Biochemist: The target is a UspA domain-containing protein from Chromatiales, possibly just one domain of it: MSLYHRIIVPMDDSLAAHAGLRAAIDLAQDQQAALKIIAVVDEASEGYSGGELGWIPPAEMNSEMESGARQLLQEAEQRAVAAGLSPESELIVAPDGHVARHIGAAATAWQADLIVLGTHGRHGFSRWLLGSTTENLLRGLAIALHIVPCTQAESART

The starting design is an 86-residue minibinder: HLSPARRARFREKRRELIDAYLAYFRERGRPPDLDAIEVIVEEDEPDPIFVARIDGHILAPRFGPDDEPALDRFVAFAKLLIERLA

Modelled complex:
């Protein structure tokens, strides 16, 4: 019997995020679950003054961040397909910068029953030991959370 | 509002998960690593918390008003994770 049916995994380019993706793919195969891969882009609503570079318009900065996130999603999707899955993917533009809220909203809208996140591991359980994004997810959602440590094999390669 | 029955249920599930971890290693003739498993139950009323750390993995079932099936599913998932770590 499958325990989880709809698994969502947020991505960025960190080693921890790749550990989360690998675990989500492996679990989706084991559980015969649907997989959705998301990237949240925190976009500027105002331009950036770059000193000698001058004013950088929000549209130019945001276009570069979105392009990077789309490539990240394509690569993650290809890894899931290579494992025999048919994943969904979504780029989420977050003009307010509330990454955890947007992850939670995407999980809720897609009816995910599990969120898988990678992390660089922390000792102890004080205040849930994780960054503000993970703490907000733990306290704000009725969706299960699996946090995956960055593996020793991945750390050894660096 | 964490009722006495709900508190007893959280503690029962904590014990069940720890027992499953110990049984897994006993069945294989291996000593368990007691430092590799930790289950925290925080019963603060606004945000009840059940968190398990198993071999560096952190599992948190999220609860709503009808959380009994979620807790059972979470414990079953944690048991599955224990088996995969072998």
């Amino acid at each position: 019997m499958s325990l989880y049916h709809r698994i969502i995994v947020p991505m960025d380019d960190s080693l921890a995020a790749h550990a989360g993706l690998r675990a989500a793919i492996d679990l989706a195969q084991d559980q015969q679950a649907a997989l959705k891969i998301i990237a949240v882009v925190d976009e500027a609503s105002e331009g950036y003054s770059g000193g000698e570079l001058g004013w950088i318009p929000p549209a130019e900065m945001n276009s570069e961040m979105e392009s990077g996130a789309r490539q990240l999603l394509q690569e993650a999707e290809q890894r899931a397909v290579a494992a025999g899955l048919s994943p969904e993917s979504e780029l989420i533009v977050a003009p307010d910068g509330h990454v955890a809220r947007h992850i939670g909203a995407a999980a809720t809208a897609w009816q995910a029953d599990l969120i898988v996140l990678g992390t660089h591991g922390r000792h102890g359980f004080s205040r849930w030991l994780l960054g503000s994004t993970t703490e907000n997810l733990l306290r704000g959602l009725a969706i299960a959370l699996h946090i995956v440590p960055c593996t020793q094999a991945e750390s050894a390669r660096t | 509002h964490l009722s006495p029955a709900r508190r007893a249920r959280f503690r029962e599930k904590r014990r069940e998960l720890i027992d499953a971890y110990l049984a897994y290693f006993r069945e294989r003739g291996r000593p368990p690593d007691l430092d590799a498993i930790e289950v925290i139950v925080e019963e603060d009323e606004p945000d009840p918390i059940f968190v398990a750390r198993i071999d560096g993995h952190i599992l948190a079932p999220r609860f709503g008003p009808d959380d009994e099936p979620a807790l059972d599913r979470f414990v079953a998932f944690a048991k599955l994770l224990i088996e995969r770590l072998a």

How does it sit?

Structural biologist: The structures and binding changes here are all computed, not measured. The binder's third strand pairs with a target strand, I58 and A60 making backbone hydrogen bonds to target I147 and L145. Its second helix lies against target L3, Y4, L27 and D30. Each trial is compared with the working design, the best so far.

Biochemist: Does L59R/R62P/F74L make a better binder?

Structural biologist: No, it is predicted to be far poorer, with no reliable placement. Originally, strand residue L59 rests on target H146, R62 hydrogen-bonds to the target backbone at L138, R139 and L141, and helix residue F74 grazes target Y4. Proline could disturb the strand, but no single replacement can be blamed. The starting design stays.

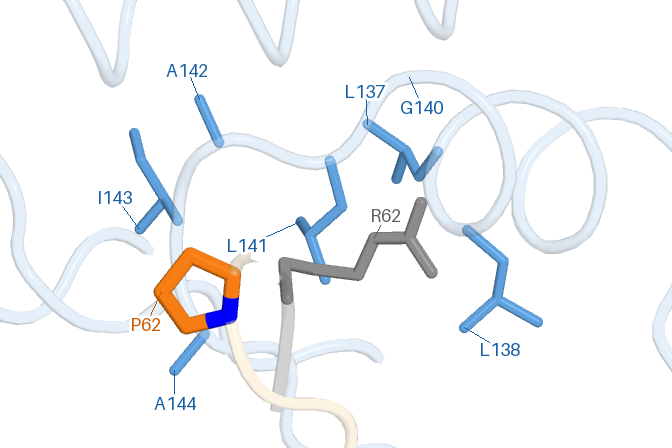
R62P near target L138 and L141 to A144, with the old side chain gray, the new one orange and target residues blue. Each close-up shows one of several predicted models, with close polar atoms joined by dashes; the description keeps to bonds found in a majority of the models.

Biochemist: Is F77Y likely to strengthen binding?

Structural biologist: Yes, by prediction, and it joins the working design. Tyrosine keeps this helix position's contacts with target Y4, L27 and H146, reaches target L3 and hydrogen-bonds to H146, which binder L81 now touches too. The hydroxyl probably adds a polar anchor without sacrificing ring packing.

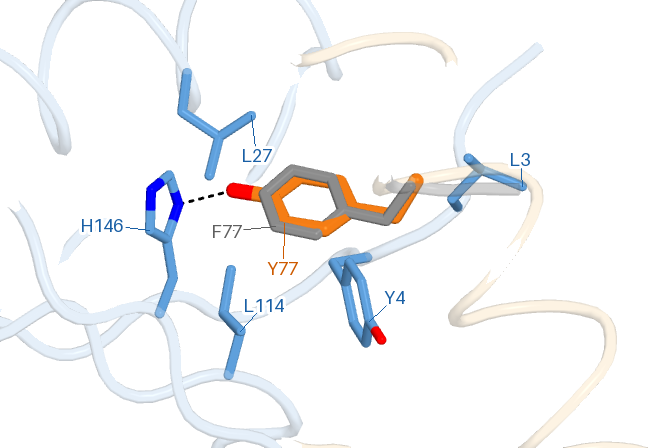
F77Y among target L3, Y4, L27, L114 and H146.

Biochemist: Does K13R/A36R/R62K favour binding or disfavour it?

Structural biologist: Neither, the predictions suggest, so it is set aside. Binder positions 13, in the first helix, and 36, in a loop, have no lasting target contact either way. K62 keeps only the bond to target L138 from arginine's backbone bonds, and binder L81 leaves target H146.

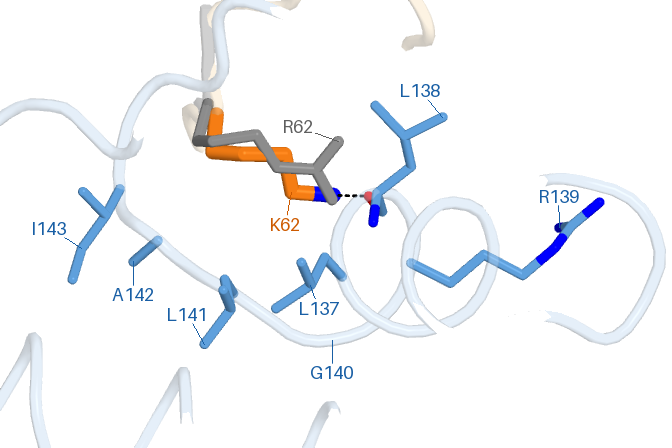
R62K beside target L137 to I143.

Biochemist: Would A36R/V51R/R62K be a stronger or weaker candidate?

Structural biologist: Stronger, as modelled, and all three carry forward. On the second strand, V51 touches target W128, whereas R51 lies against target L138 and bonds to its backbone. K62 bonds to target L141's backbone, R36 stays unengaged, and R84 adds packing against target D30. The previous trial points toward V51R, but it includes K13R, so the comparison is imperfect.

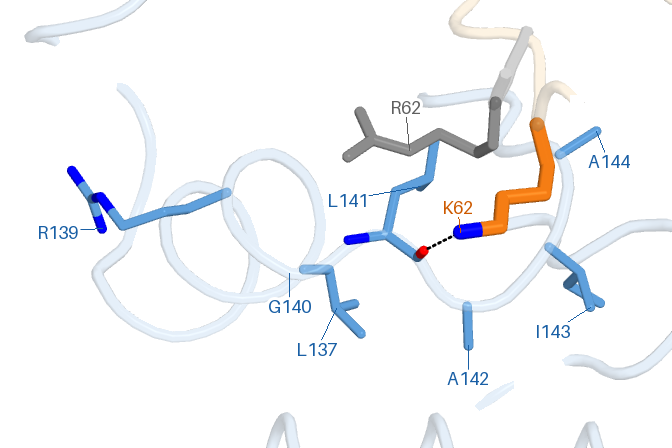
R62K beside target R139 to A144.

Biochemist: Does A5E leave the target bound more firmly?

Structural biologist: No, less firmly by prediction, so A5 stays. Neither residue at this first-helix position engages the target consistently, and the contacts don't explain the loss.

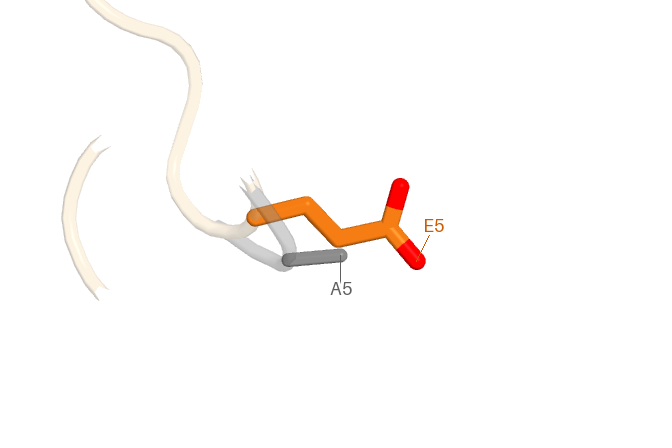
A5E, with no target residue near enough to draw.

Biochemist: Is the R84Y version a better binder?

Structural biologist: No, it is predicted to be much poorer. R84, on the second helix, lies against target D30 and forms a salt bridge with it. Uncharged tyrosine loses both interactions, which apparently outweighs a contact gained between binder H57 and target V148.

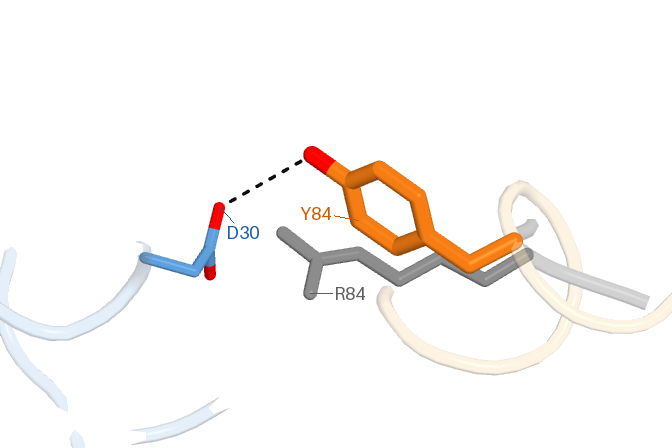
R84Y beside target D30.

Biochemist: Is R84K likely to strengthen binding?

Structural biologist: No, it is expected to weaken it, so R84 remains. Lysine keeps the salt bridge to target D30 but not the packing, and binder R51 loses its packing against target L138. Charge seems to supply only part of what arginine's broad, flat tip offers.

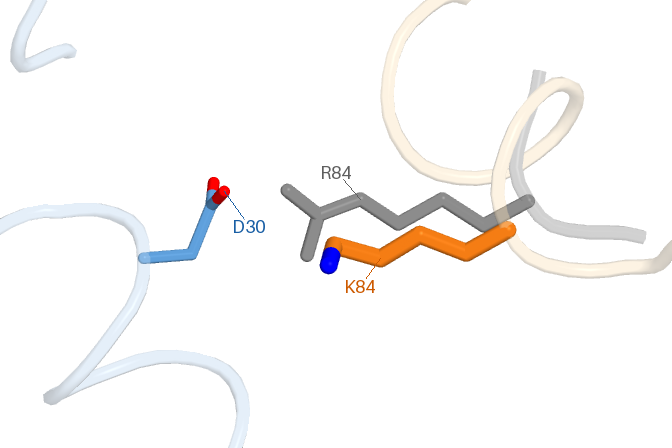
R84K beside target D30.

Biochemist: Does R51F favour binding or disfavour it?

Structural biologist: Disfavours it, in the predictions. Phenylalanine touches target W128, as valine does, but gives up target L138, while binder K62 loses its bond to target L141. The ring cannot donate arginine's hydrogen bond, which may explain the decline.

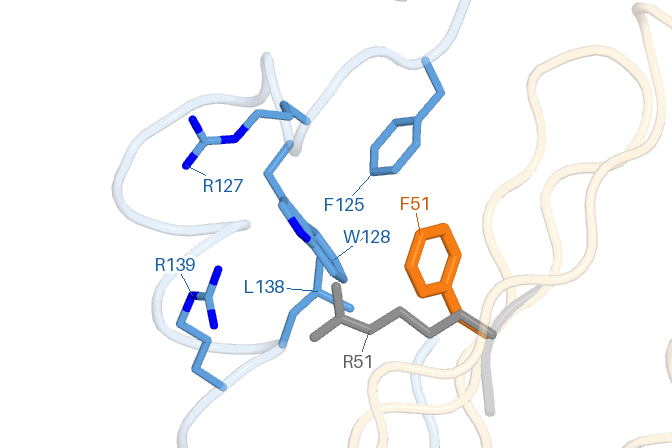
R51F among target F125, R127, W128, L138 and R139.

Biochemist: Would R51K be a stronger or weaker candidate?

Structural biologist: Weaker, as computed, so R51 stays. Lysine loses target L138 and finds no stable partner. Arginine's reach and hydrogen-bonding geometry probably matter beyond its charge.

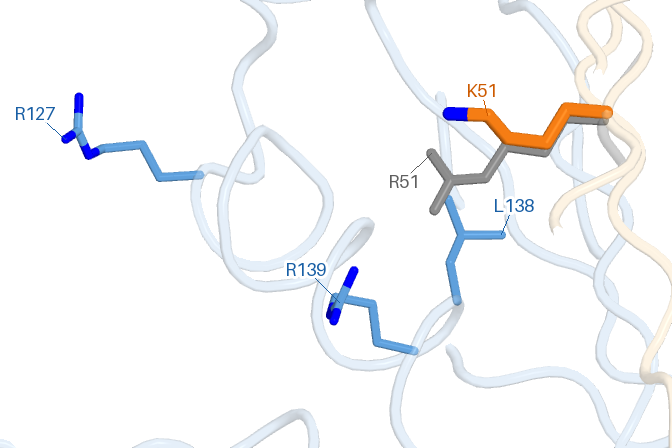
R51K near target R127, L138 and R139.

Biochemist: Does A76Y hold the target more firmly?

Structural biologist: No, far less firmly in the model. On the second helix, alanine meets target L3. Tyrosine touches target M1 as well, but binder K62 loses its bond to target L141. The bulky ring may shift how the binder seats, so the extra contact need not help. A76 is retained.

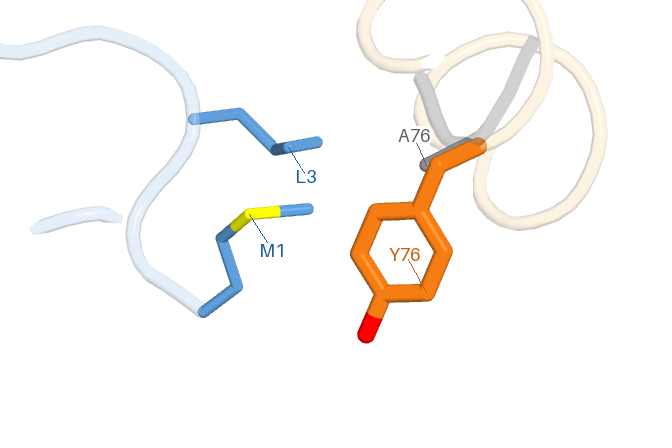
A76Y beside target M1 and L3.

Biochemist: Does R73V make a better binder?

Structural biologist: No, a far poorer one by prediction, with no dependable bound arrangement. R73, which stays, extends from the second helix over target L3 and Y4. Valine is probably too short to cover them, and its branching suits helices poorly.

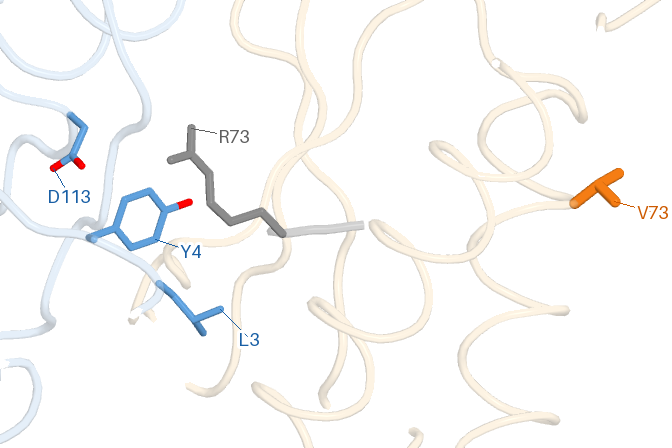
R73V laid onto the working design's pose, near target L3, Y4 and D113.

Biochemist: Is A60V/R73Q/Y77H likely to strengthen binding?

Structural biologist: No, it is predicted to be neutral and isn't kept. V60 preserves the strand pairing and adds packing against target L145. Q73 still touches target Y4 and trades packing on target L3 for a bond to its backbone. H77 bonds to target Y4 and H146 and touches target L114, but leaves target L3 and L27. Elsewhere, binder R51 gains a salt bridge to target E135, while binder K62 loses its bond to target L141. Gains and losses may cancel.

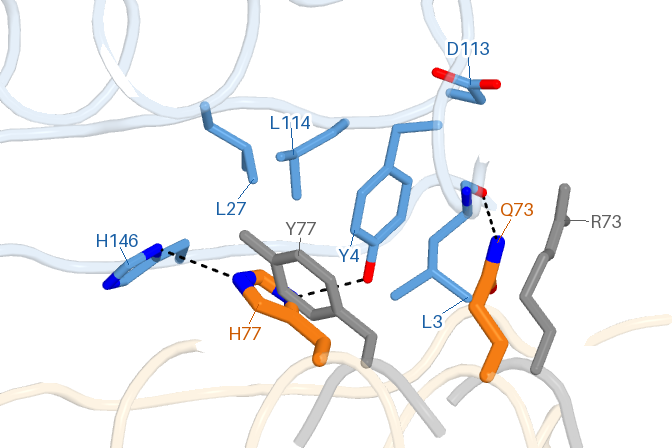
Y77H and R73Q among target L3, Y4, L27, D113, L114 and H146.

Biochemist: Does I58R favour binding or disfavour it?

Structural biologist: Strongly disfavours it, by prediction, and no convincing complex emerges. I58 pairs with target I147 and nestles against both it and target L130. A charge probably fits badly in that greasy patch, and isoleucine stays.

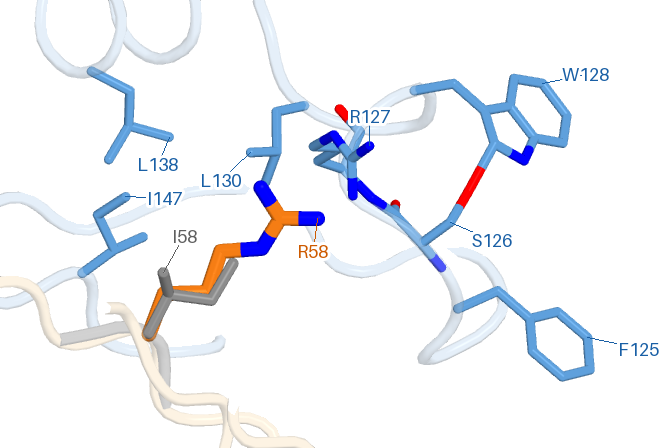
I58R laid onto the working design's pose, near target F125, W128, L130 and I147.

Biochemist: Would P61Q be a stronger or weaker candidate?

Structural biologist: Much stronger, as modelled, and it enters the working design. Proline, in the third strand, only brushes target L141 and A144. Glutamine bonds to target A142's backbone and lies against target I143 and A144. Binder E42 gains a salt bridge to target R139, and binder I49 meets target L138 and R139, although R51 and K62 shed some contacts. Removing proline's backbone constraint may let the strand settle better.

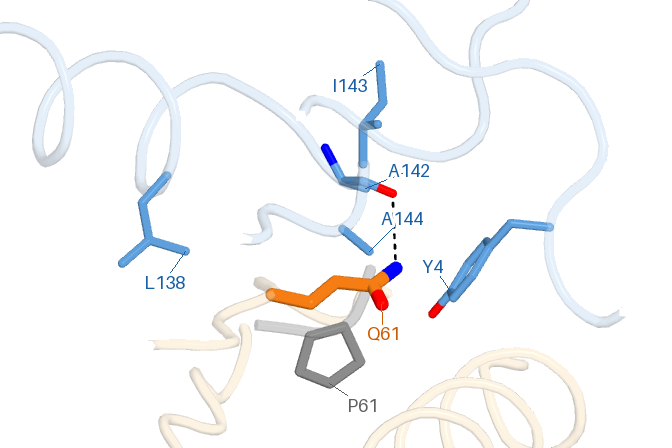
P61Q near target Y4, L138 and A142 to A144.

Biochemist: Does E45D leave the target bound more firmly?

Structural biologist: No, about as firmly by prediction, so E45 stays. The shorter aspartate loses this loop's salt bridge to target R139, suggesting that the bridge contributes little.

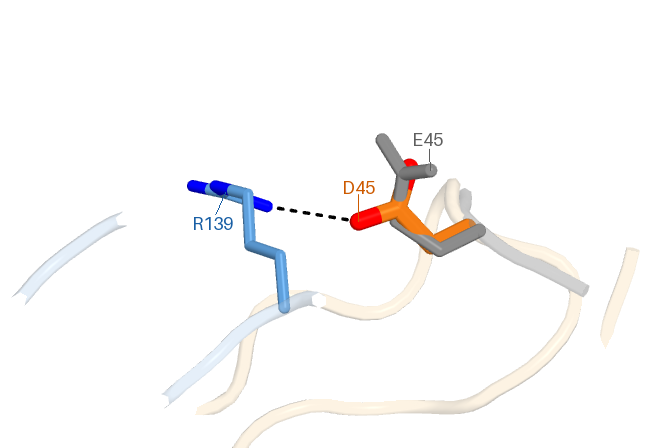
E45D near target R139.

Biochemist: Which design is best overall?

Structural biologist: The one carrying A36R/V51R/P61Q/R62K/F77Y, predicted to bind far better than the start, with a confidently modelled interface: HLSPARRARFREKRRELIDAYLAYFRERGRPPDLDRIEVIVEEDEPDPIFRARIDGHILAQKFGPDDEPALDRFVAYAKLLIERLA

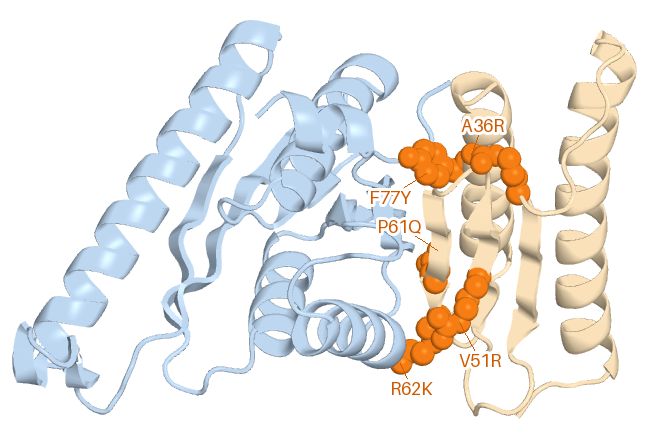
The final complex, target pale blue and binder pale orange, with side chains that differ from the start as orange spheres.

Biochemist: What does this target want from a binder?

Structural biologist: The predictions favour a strand paired with target L145 and I147 through binder positions 60 and 58, with hydrophobic isoleucine at 58 and hydrogen-bonding glutamine rather than proline at 61. Alongside, they prefer arginine at binder position 51, which ends up in a salt bridge with target E135. On the binder's helix, they favour a long side chain at 73 over target L3 and Y4, small alanine at 76, tyrosine at 77 bonding to target H146, and arginine at 84 against target D30.

They argue against arginine at binder position 58, valine at 73, a bulky ring at 76, and lysine or the tested aromatics at 51 and 84.